# Designing a minibinder against a VapC9 PIN-like domain

The target was the VapC9 PIN-like domain-containing protein.

Target sequence: MKIILDTNFLMGVSQFNLDVFLELKGHDLRTVNGVIRELKKHAEGNGKKAQAAKFALKLVKSKGLKVLYSKEKDTDEAIVEYAKKGYAVATQDRLLRTNSKKLGATVIYIRQKRYLVVE

Starting binder sequence: QTIIMTIPEEDLDGSPESRRRIRAWEREFIAEARRLGLSPAAIARARRRIDRILDEERGRPYAVVRISAADV

Predicted structure:
């Protein structure tokens, strides 16, 4: 299954001490250029959110996560573009989950800071 | 539908505190599995796997528990 990982989902690895790459082993994990842009912006800040973003950027590099291109400035619209092409969507954003499911996409999210739900 | 839980190495130390945390996570995990309509048989298998994980005396780097609609 091809899966696009959203900004807040990637940051969940360090925020929740959750190895999503292990839990989703065997799937084709990707992201979009807008997510990279958002992570870099968060990484410029301070505190736990910035550290989670820095860690997520390191994971993208170390795991060799493919970065898909979209011209959409809105990251959610970029993800929806690929969801229409049969990509599953991994996101913490309730609205993006709902919109992705309306398109027939599989959605993946972290619940209770501990487990992945795939529906 | 599928639900997946990972138990990290620091919680697999055999201590009463770690056992209590894992049982609390199990309770929430099973509640979510039921909400998703996953079969009682698949849930029972996951509970048995958690029991085995908690009873193992050798350390492991992590444990993964999965319940899927494809697992009957």
């Amino acid at each position: 299954m091809k899966i696009i990982l959203d900004t807040n989902f990637l940051m969940g690895v360090s925020q929740f001490n959750l190895d999503v790459f292990l839990e989703l082993k065997g799937h084709d994990l990707r992201t979009v250029n807008g997510v990279i842009r958002e992570l870099k912006k968060h990484a410029e800040g301070n505190g736990k959110k910035a550290q989670a973003a820095k860690f997520a950027l390191k994971l993208v590099k170390s795991k060799g996560l493919k970065v898909l291109y979209s011209k959409e400035k809105d990251t959610d619209e970029a993800i929806v573009e690929y969801a229409k092409k049969g990509y599953a969507v991994a996101t913490q954003d309730r609205l993006l989950r709902t919109n992705s499911k309306k398109l027939g996409a599989t959605v993946i999210y972290i619940r209770q800071k501990r487990y992945l739900v795939v529906e | 539908q599928t639900i997946i839980m990972t138990i990290p190495e620091e919680d697999l130390d055999g201590s009463p505190e770690s056992r209590r945390r894992i049982r609390a996570w199990e309770r929430e995990f099973i509640a979510e599995a039921r909400r998703l309509g996953l079969s009682p048989a698949a849930i029972a298998r996951a509970r048995r796997r958690i029991d085995r994980i908690l009873d193992e005396e050798r350390g492991r780097p992590y444990a993964v528990v999965r319940i899927s609609a494809a697992d009957v």

All structures and outcomes here were predicted computationally, and none has been tested by experiment.

## 1. T2E

Computed binding went up with T2E, in the binder's first strand. The starting design had no reliable pose, whereas Glu2 packed against target Val118 and formed a backbone-to-backbone hydrogen bond with it. Backbone pairing does not require glutamate, so the contacts left this preference unexplained. The candidate became the running best.

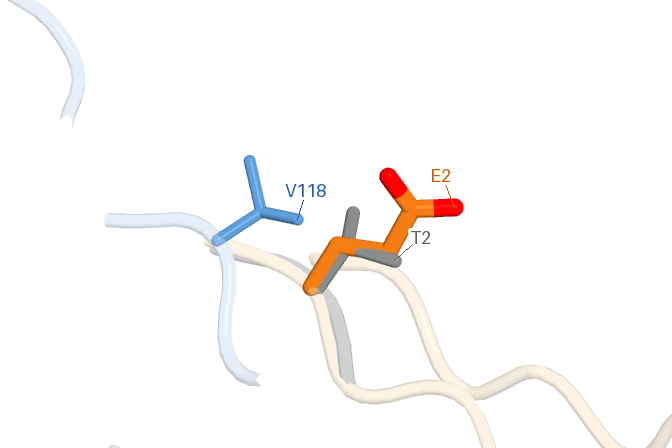
T2E beside target Val118, with the old side chain in gray, the new one in orange and target residues in blue. Each close-up shows one of several predicted models, with close polar atoms joined by dashes; the text counts only contacts that most of the models share.

## 2. I4R

The predicted effect of I4R was strongly negative. Binder Ile4 had packed against target Glu23 and paired its backbone with target Leu116, but Arg4 left no dependable pose. A branched, nonpolar side chain probably supported this strand pairing better than a long, charged one.

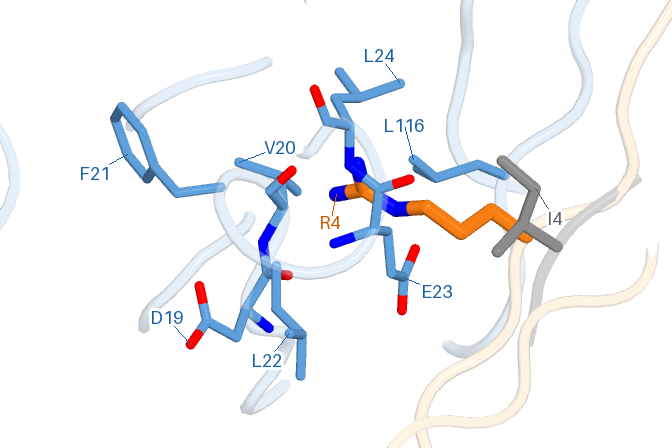
I4R laid onto the earlier pose, with target residues Asp19 through Leu24 and Leu116.

## 3. Y62P

Y62P, in the binder's second strand, scored far below the running best. Tyr62 had rested against target Leu22, and with proline the model could not place the binder confidently. Proline removes both the aromatic ring and a backbone hydrogen-bond donor, and either loss may have mattered.

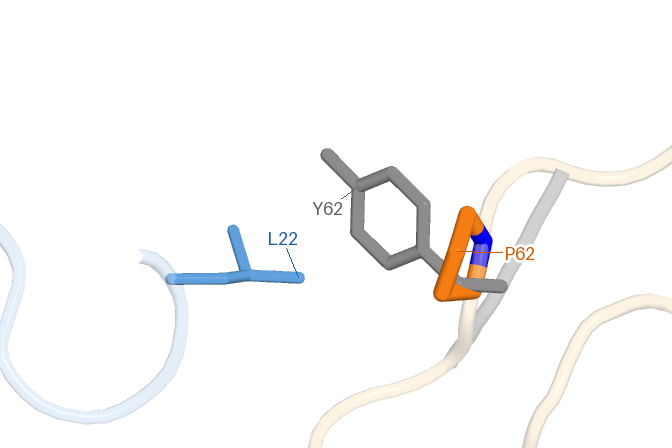
Y62P laid onto the earlier pose, near target Leu22.

## 4. E32D

With E32D, in the binder's first helix, computed binding rose sharply. Glu32 had formed a salt bridge with target Arg111 and packed against target Tyr115. Asp32 kept both contacts and added a hydrogen bond to Tyr115.

Binder Glu28 also gained packing and a backbone hydrogen bond with Tyr115, while binder Leu36 reached target Glu119. Aspartate is one methylene shorter, which perhaps let the helix settle closer. The running best now carried T2E and E32D.

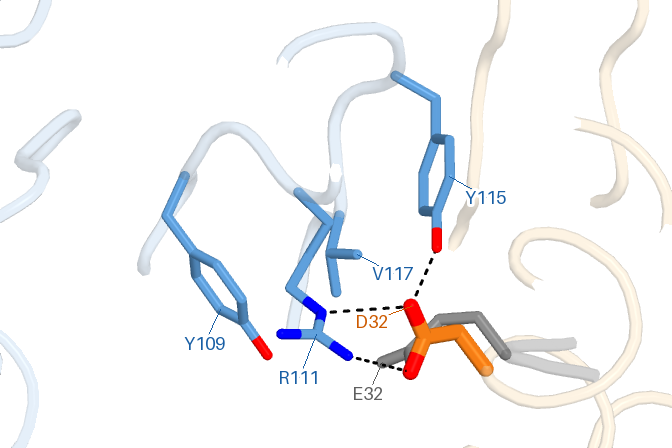
E32D with target Tyr109, Arg111, Tyr115 and Val117.

## 5. E2R

E2R made the binder much less likely to bind, by the model. Arg2 retained the packing and backbone bond with target Val118. Elsewhere, binder Thr6 lost its packing and backbone bond with target Glu23, while binder Arg35 exchanged an unfavorable neighbor, target Arg111, for a salt bridge with target Glu119. These mixed changes did not clearly explain the drop.

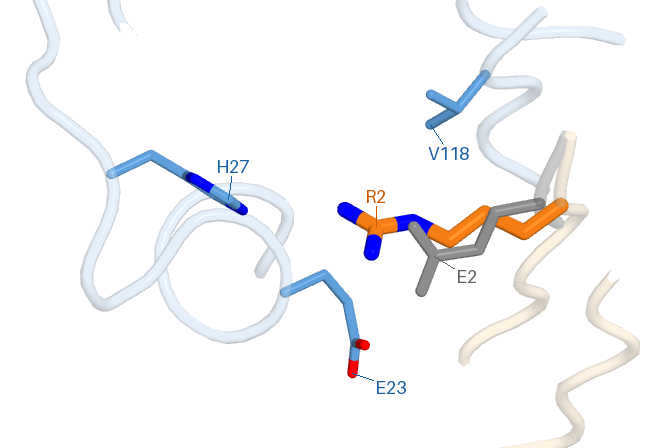
E2R with target Glu23, His27 and Val118.

## 6. R35Y

R35Y, in the first helix, was computed to be highly unfavorable. Binder Arg35 had hydrogen-bonded to target Tyr109 while lying near the like charge of target Arg111. Tyrosine removed that charge, yet no credible pose remained. Arginine's flexible reach may have been worth the repulsion.

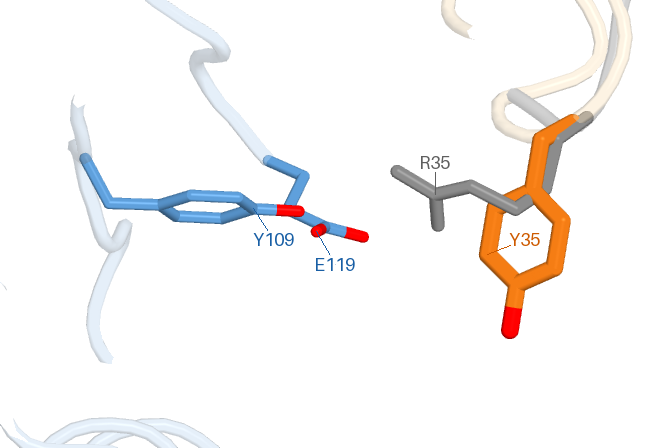
R35Y laid onto the earlier pose, with target Tyr109 and Glu119.

## 7. L36R

Computed binding fell steeply with L36R. Binder Leu36 had packed against target Val117 and Glu119. Arg36 still touched Val117, formed a salt bridge with Glu119 and hydrogen-bonded to target Tyr109, but also approached the positive target Arg111.

Although binder Val64 gained packing on target Leu22, binder Glu28 lost both contacts with target Tyr115. The larger side chain may have shifted the helix.

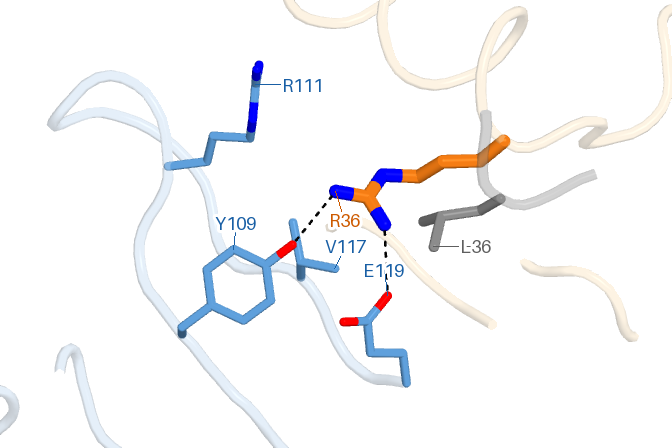
L36R with target Tyr109, Arg111, Val117 and Glu119.

## 8. M5K

M5K, in the first strand, scored well below the running best. Binder Met5 had packed against target Arg114 and Tyr115. Lys5 kept the tyrosine contact but replaced packing on Arg114 with a hydrogen bond to its backbone.

Binder Asp32 gained packing on target Arg111, but binder Thr6 lost its backbone bond to Arg114, and binder Glu28 its packing on Tyr115. A positive charge probably suited this site beside an arginine poorly.

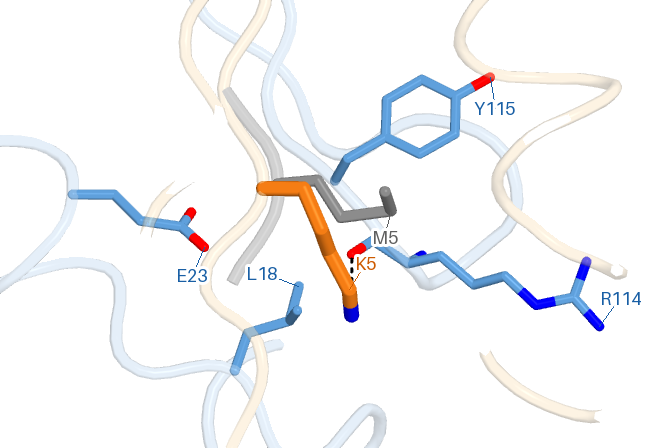
M5K with target Leu18, Glu23, Arg114 and Tyr115.

## 9. I3Y

The swap I3Y had a large negative predicted effect. Binder Ile3 had nestled against target Tyr115 and Val117, whereas the Tyr3 candidate could not be positioned reliably. The ring was probably too bulky for that space.

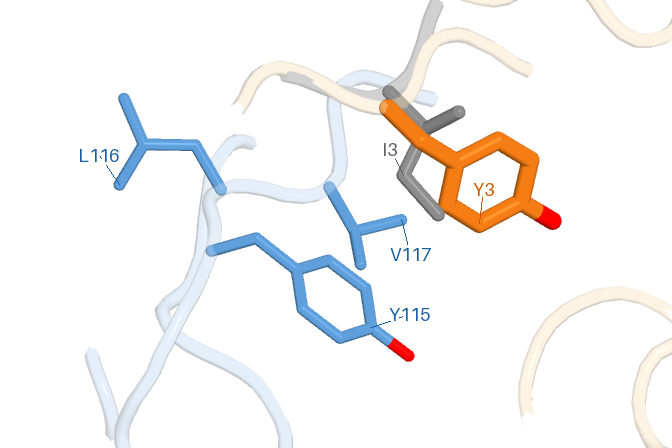
I3Y with target Tyr115, Leu116 and Val117.

## 10. P8W

Computed binding went down with P8W. Binder Pro8 had leaned on target Arg114, while Trp8 instead packed against target Asp19 and hydrogen-bonded to the backbone of target Asn17. Binder Thr6 lost its packing on target Glu23 and its backbone bond to Arg114. The new contacts apparently did not make up for loosening the first strand.

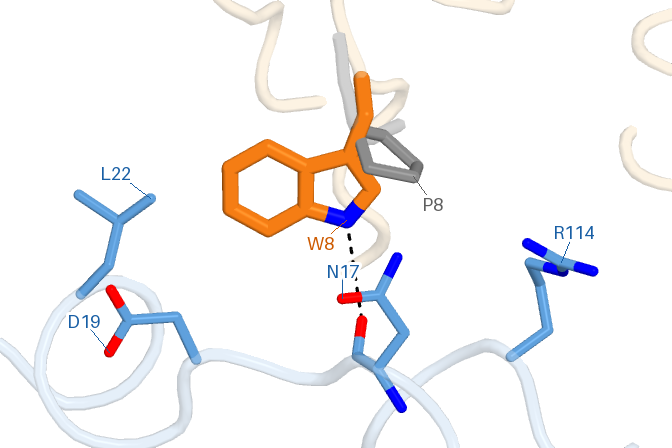
P8W with target Asn17, Asp19, Leu22 and Arg114.

## 11. W25R

By the model, W25R made binding far less likely. Trp25, in the binder's first helix, had packed against target Arg114, and arginine in its place gave no trustworthy pose. An aromatic face complements arginine well, whereas a second positive charge would be expected to repel it.

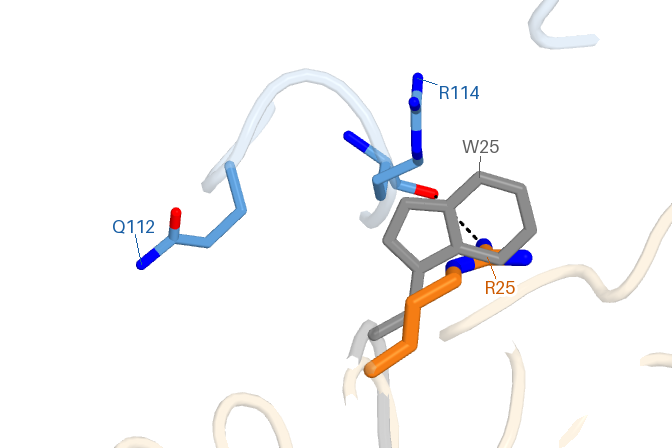
W25R with target Gln112 and Arg114.

## 12. L36Y

L36Y scored far below the running best. Binder Tyr36 kept leucine's contact with target Val117 and added a hydrogen bond to target Tyr109, but no longer packed on target Glu119.

Binder Asp32 gained packing on target Arg111. However, binder Ile3 and Glu28 both lost packing on target Tyr115, and binder Thr6 its backbone bond to target Glu23, suggesting that the ring disturbed both helix and strand.

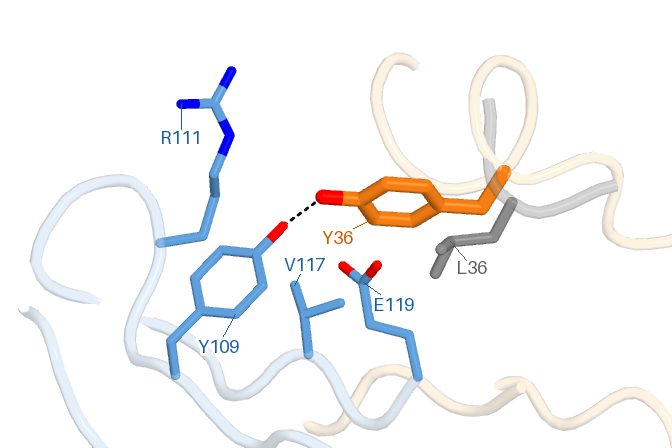
L36Y with target Tyr109, Arg111, Val117 and Glu119.

## 13. L36F

L36F was computed to be strongly unfavorable. Binder Phe36 touched target Val117 but not Glu119, and binder Ile3, Thr6 and Glu28 lost the same contacts as with tyrosine. Arginine, tyrosine and phenylalanine differ in polarity, yet all cost Glu28 its packing on target Tyr115, pointing to size as the likely problem.

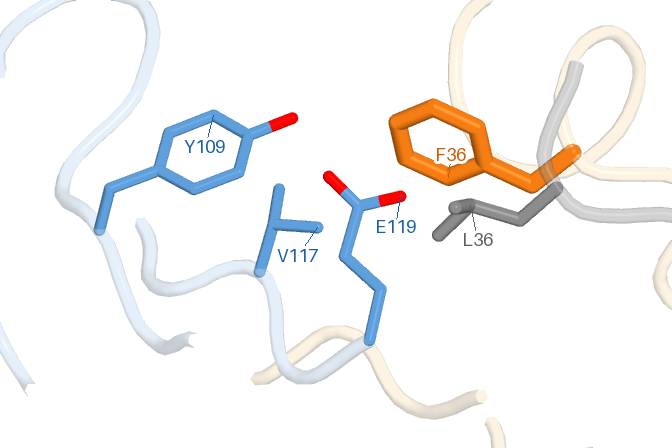
L36F with target Tyr109, Val117 and Glu119.

## 14. M5P

Computed binding dropped heavily with M5P. Where binder Met5 had packed against target Arg114 and Tyr115, proline left no convincing pose. Its constrained backbone probably distorted the strand between Ile4 and Thr6, both of which had made backbone bonds to the target.

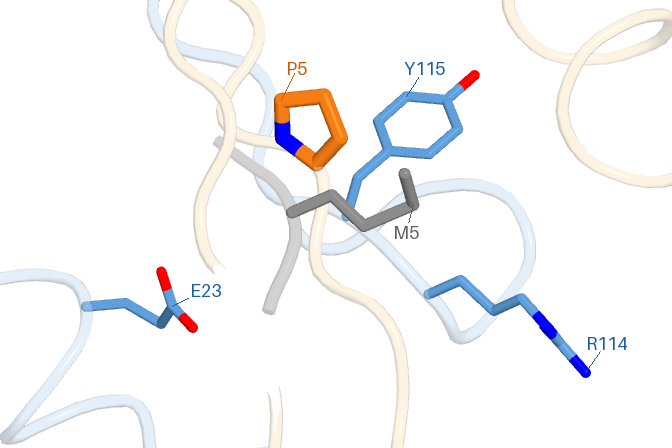
M5P with target Glu23, Arg114 and Tyr115.

## 15. M5L

M5L left computed binding essentially unchanged. Like methionine, binder Leu5 packed against target Arg114 and Tyr115. Binder Ile4 gained packing on target Leu116, while binder Thr6 lost its backbone bond to target Glu23. Taken with lysine and proline, this suggested a need for a nonpolar, strand-compatible residue. The running best kept Met5.

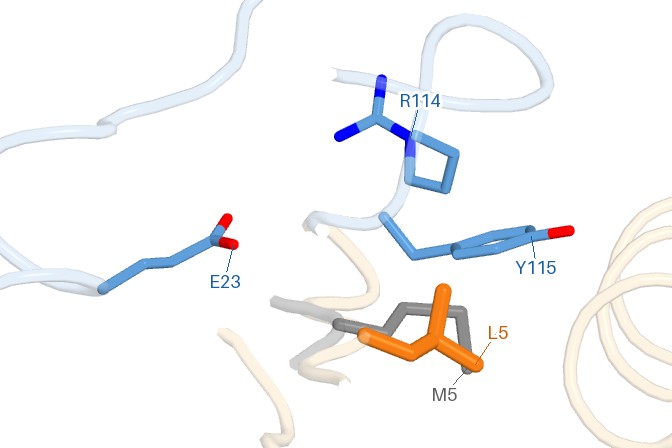
M5L with target Glu23, Arg114 and Tyr115.

## 16. T6V

The predicted effect of T6V was markedly negative. Binder Thr6 had packed against and hydrogen-bonded to target Glu23, besides making backbone bonds with Glu23 and target Arg114. With valine, the pose became unreliable. Valine has nearly the same shape but lacks the hydroxyl, which implicated that polar group.

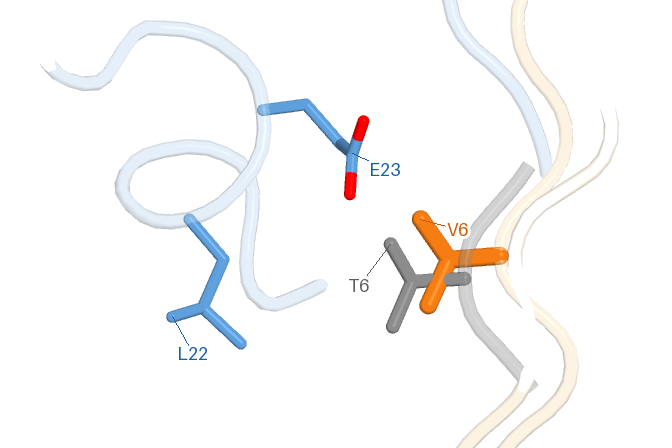
T6V with target Leu22 and Glu23.

## The final design

The best design overall carried T2E and E32D, had a confidently predicted interface and scored far above the start.

Final binder sequence: QEIIMTIPEEDLDGSPESRRRIRAWEREFIADARRLGLSPAAIARARRRIDRILDEERGRPYAVVRISAADV

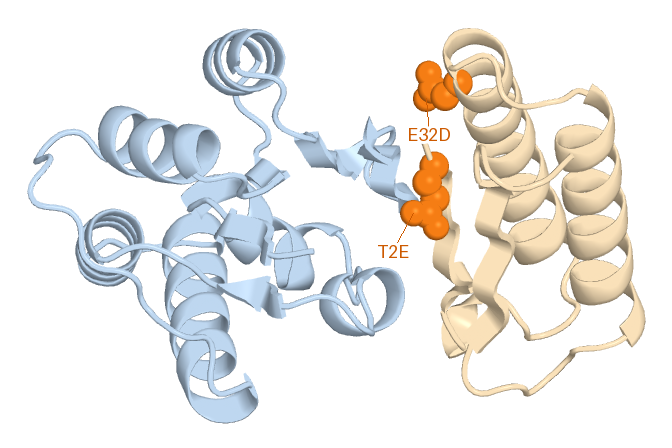
The whole final complex, with the target in pale blue, the binder in pale orange and the side chains changed from the start as orange spheres.

## What this target wants from a binder

The predictions favored a binder strand paired with the target's Arg114 to Val118 stretch through backbone bonds from positions 2, 4 and 6. Along that strand, they preferred glutamate at 2, isoleucine at 3 and 4, methionine or leucine at 5, threonine at 6 for target Glu23, and proline over tryptophan at 8.

On the binder's helix, they favored Trp25 against target Arg114, a short acid at 32 engaging target Arg111 and Tyr115, Arg35 reaching target Tyr109, and a compact leucine at 36 against target Val117. Binder Tyr62 covered target Leu22. Target Tyr115 appeared central, contacted by binder Ile3, Met5, Glu28, Phe29 and Asp32.

The model disfavored positive charges at binder positions 2, 4, 5, 25 and 36, aromatic rings at 3, 8, 35 and 36, and proline at 5 or 62. A new hydrogen bond or salt bridge did not raise predicted binding when it came at the cost of existing packing.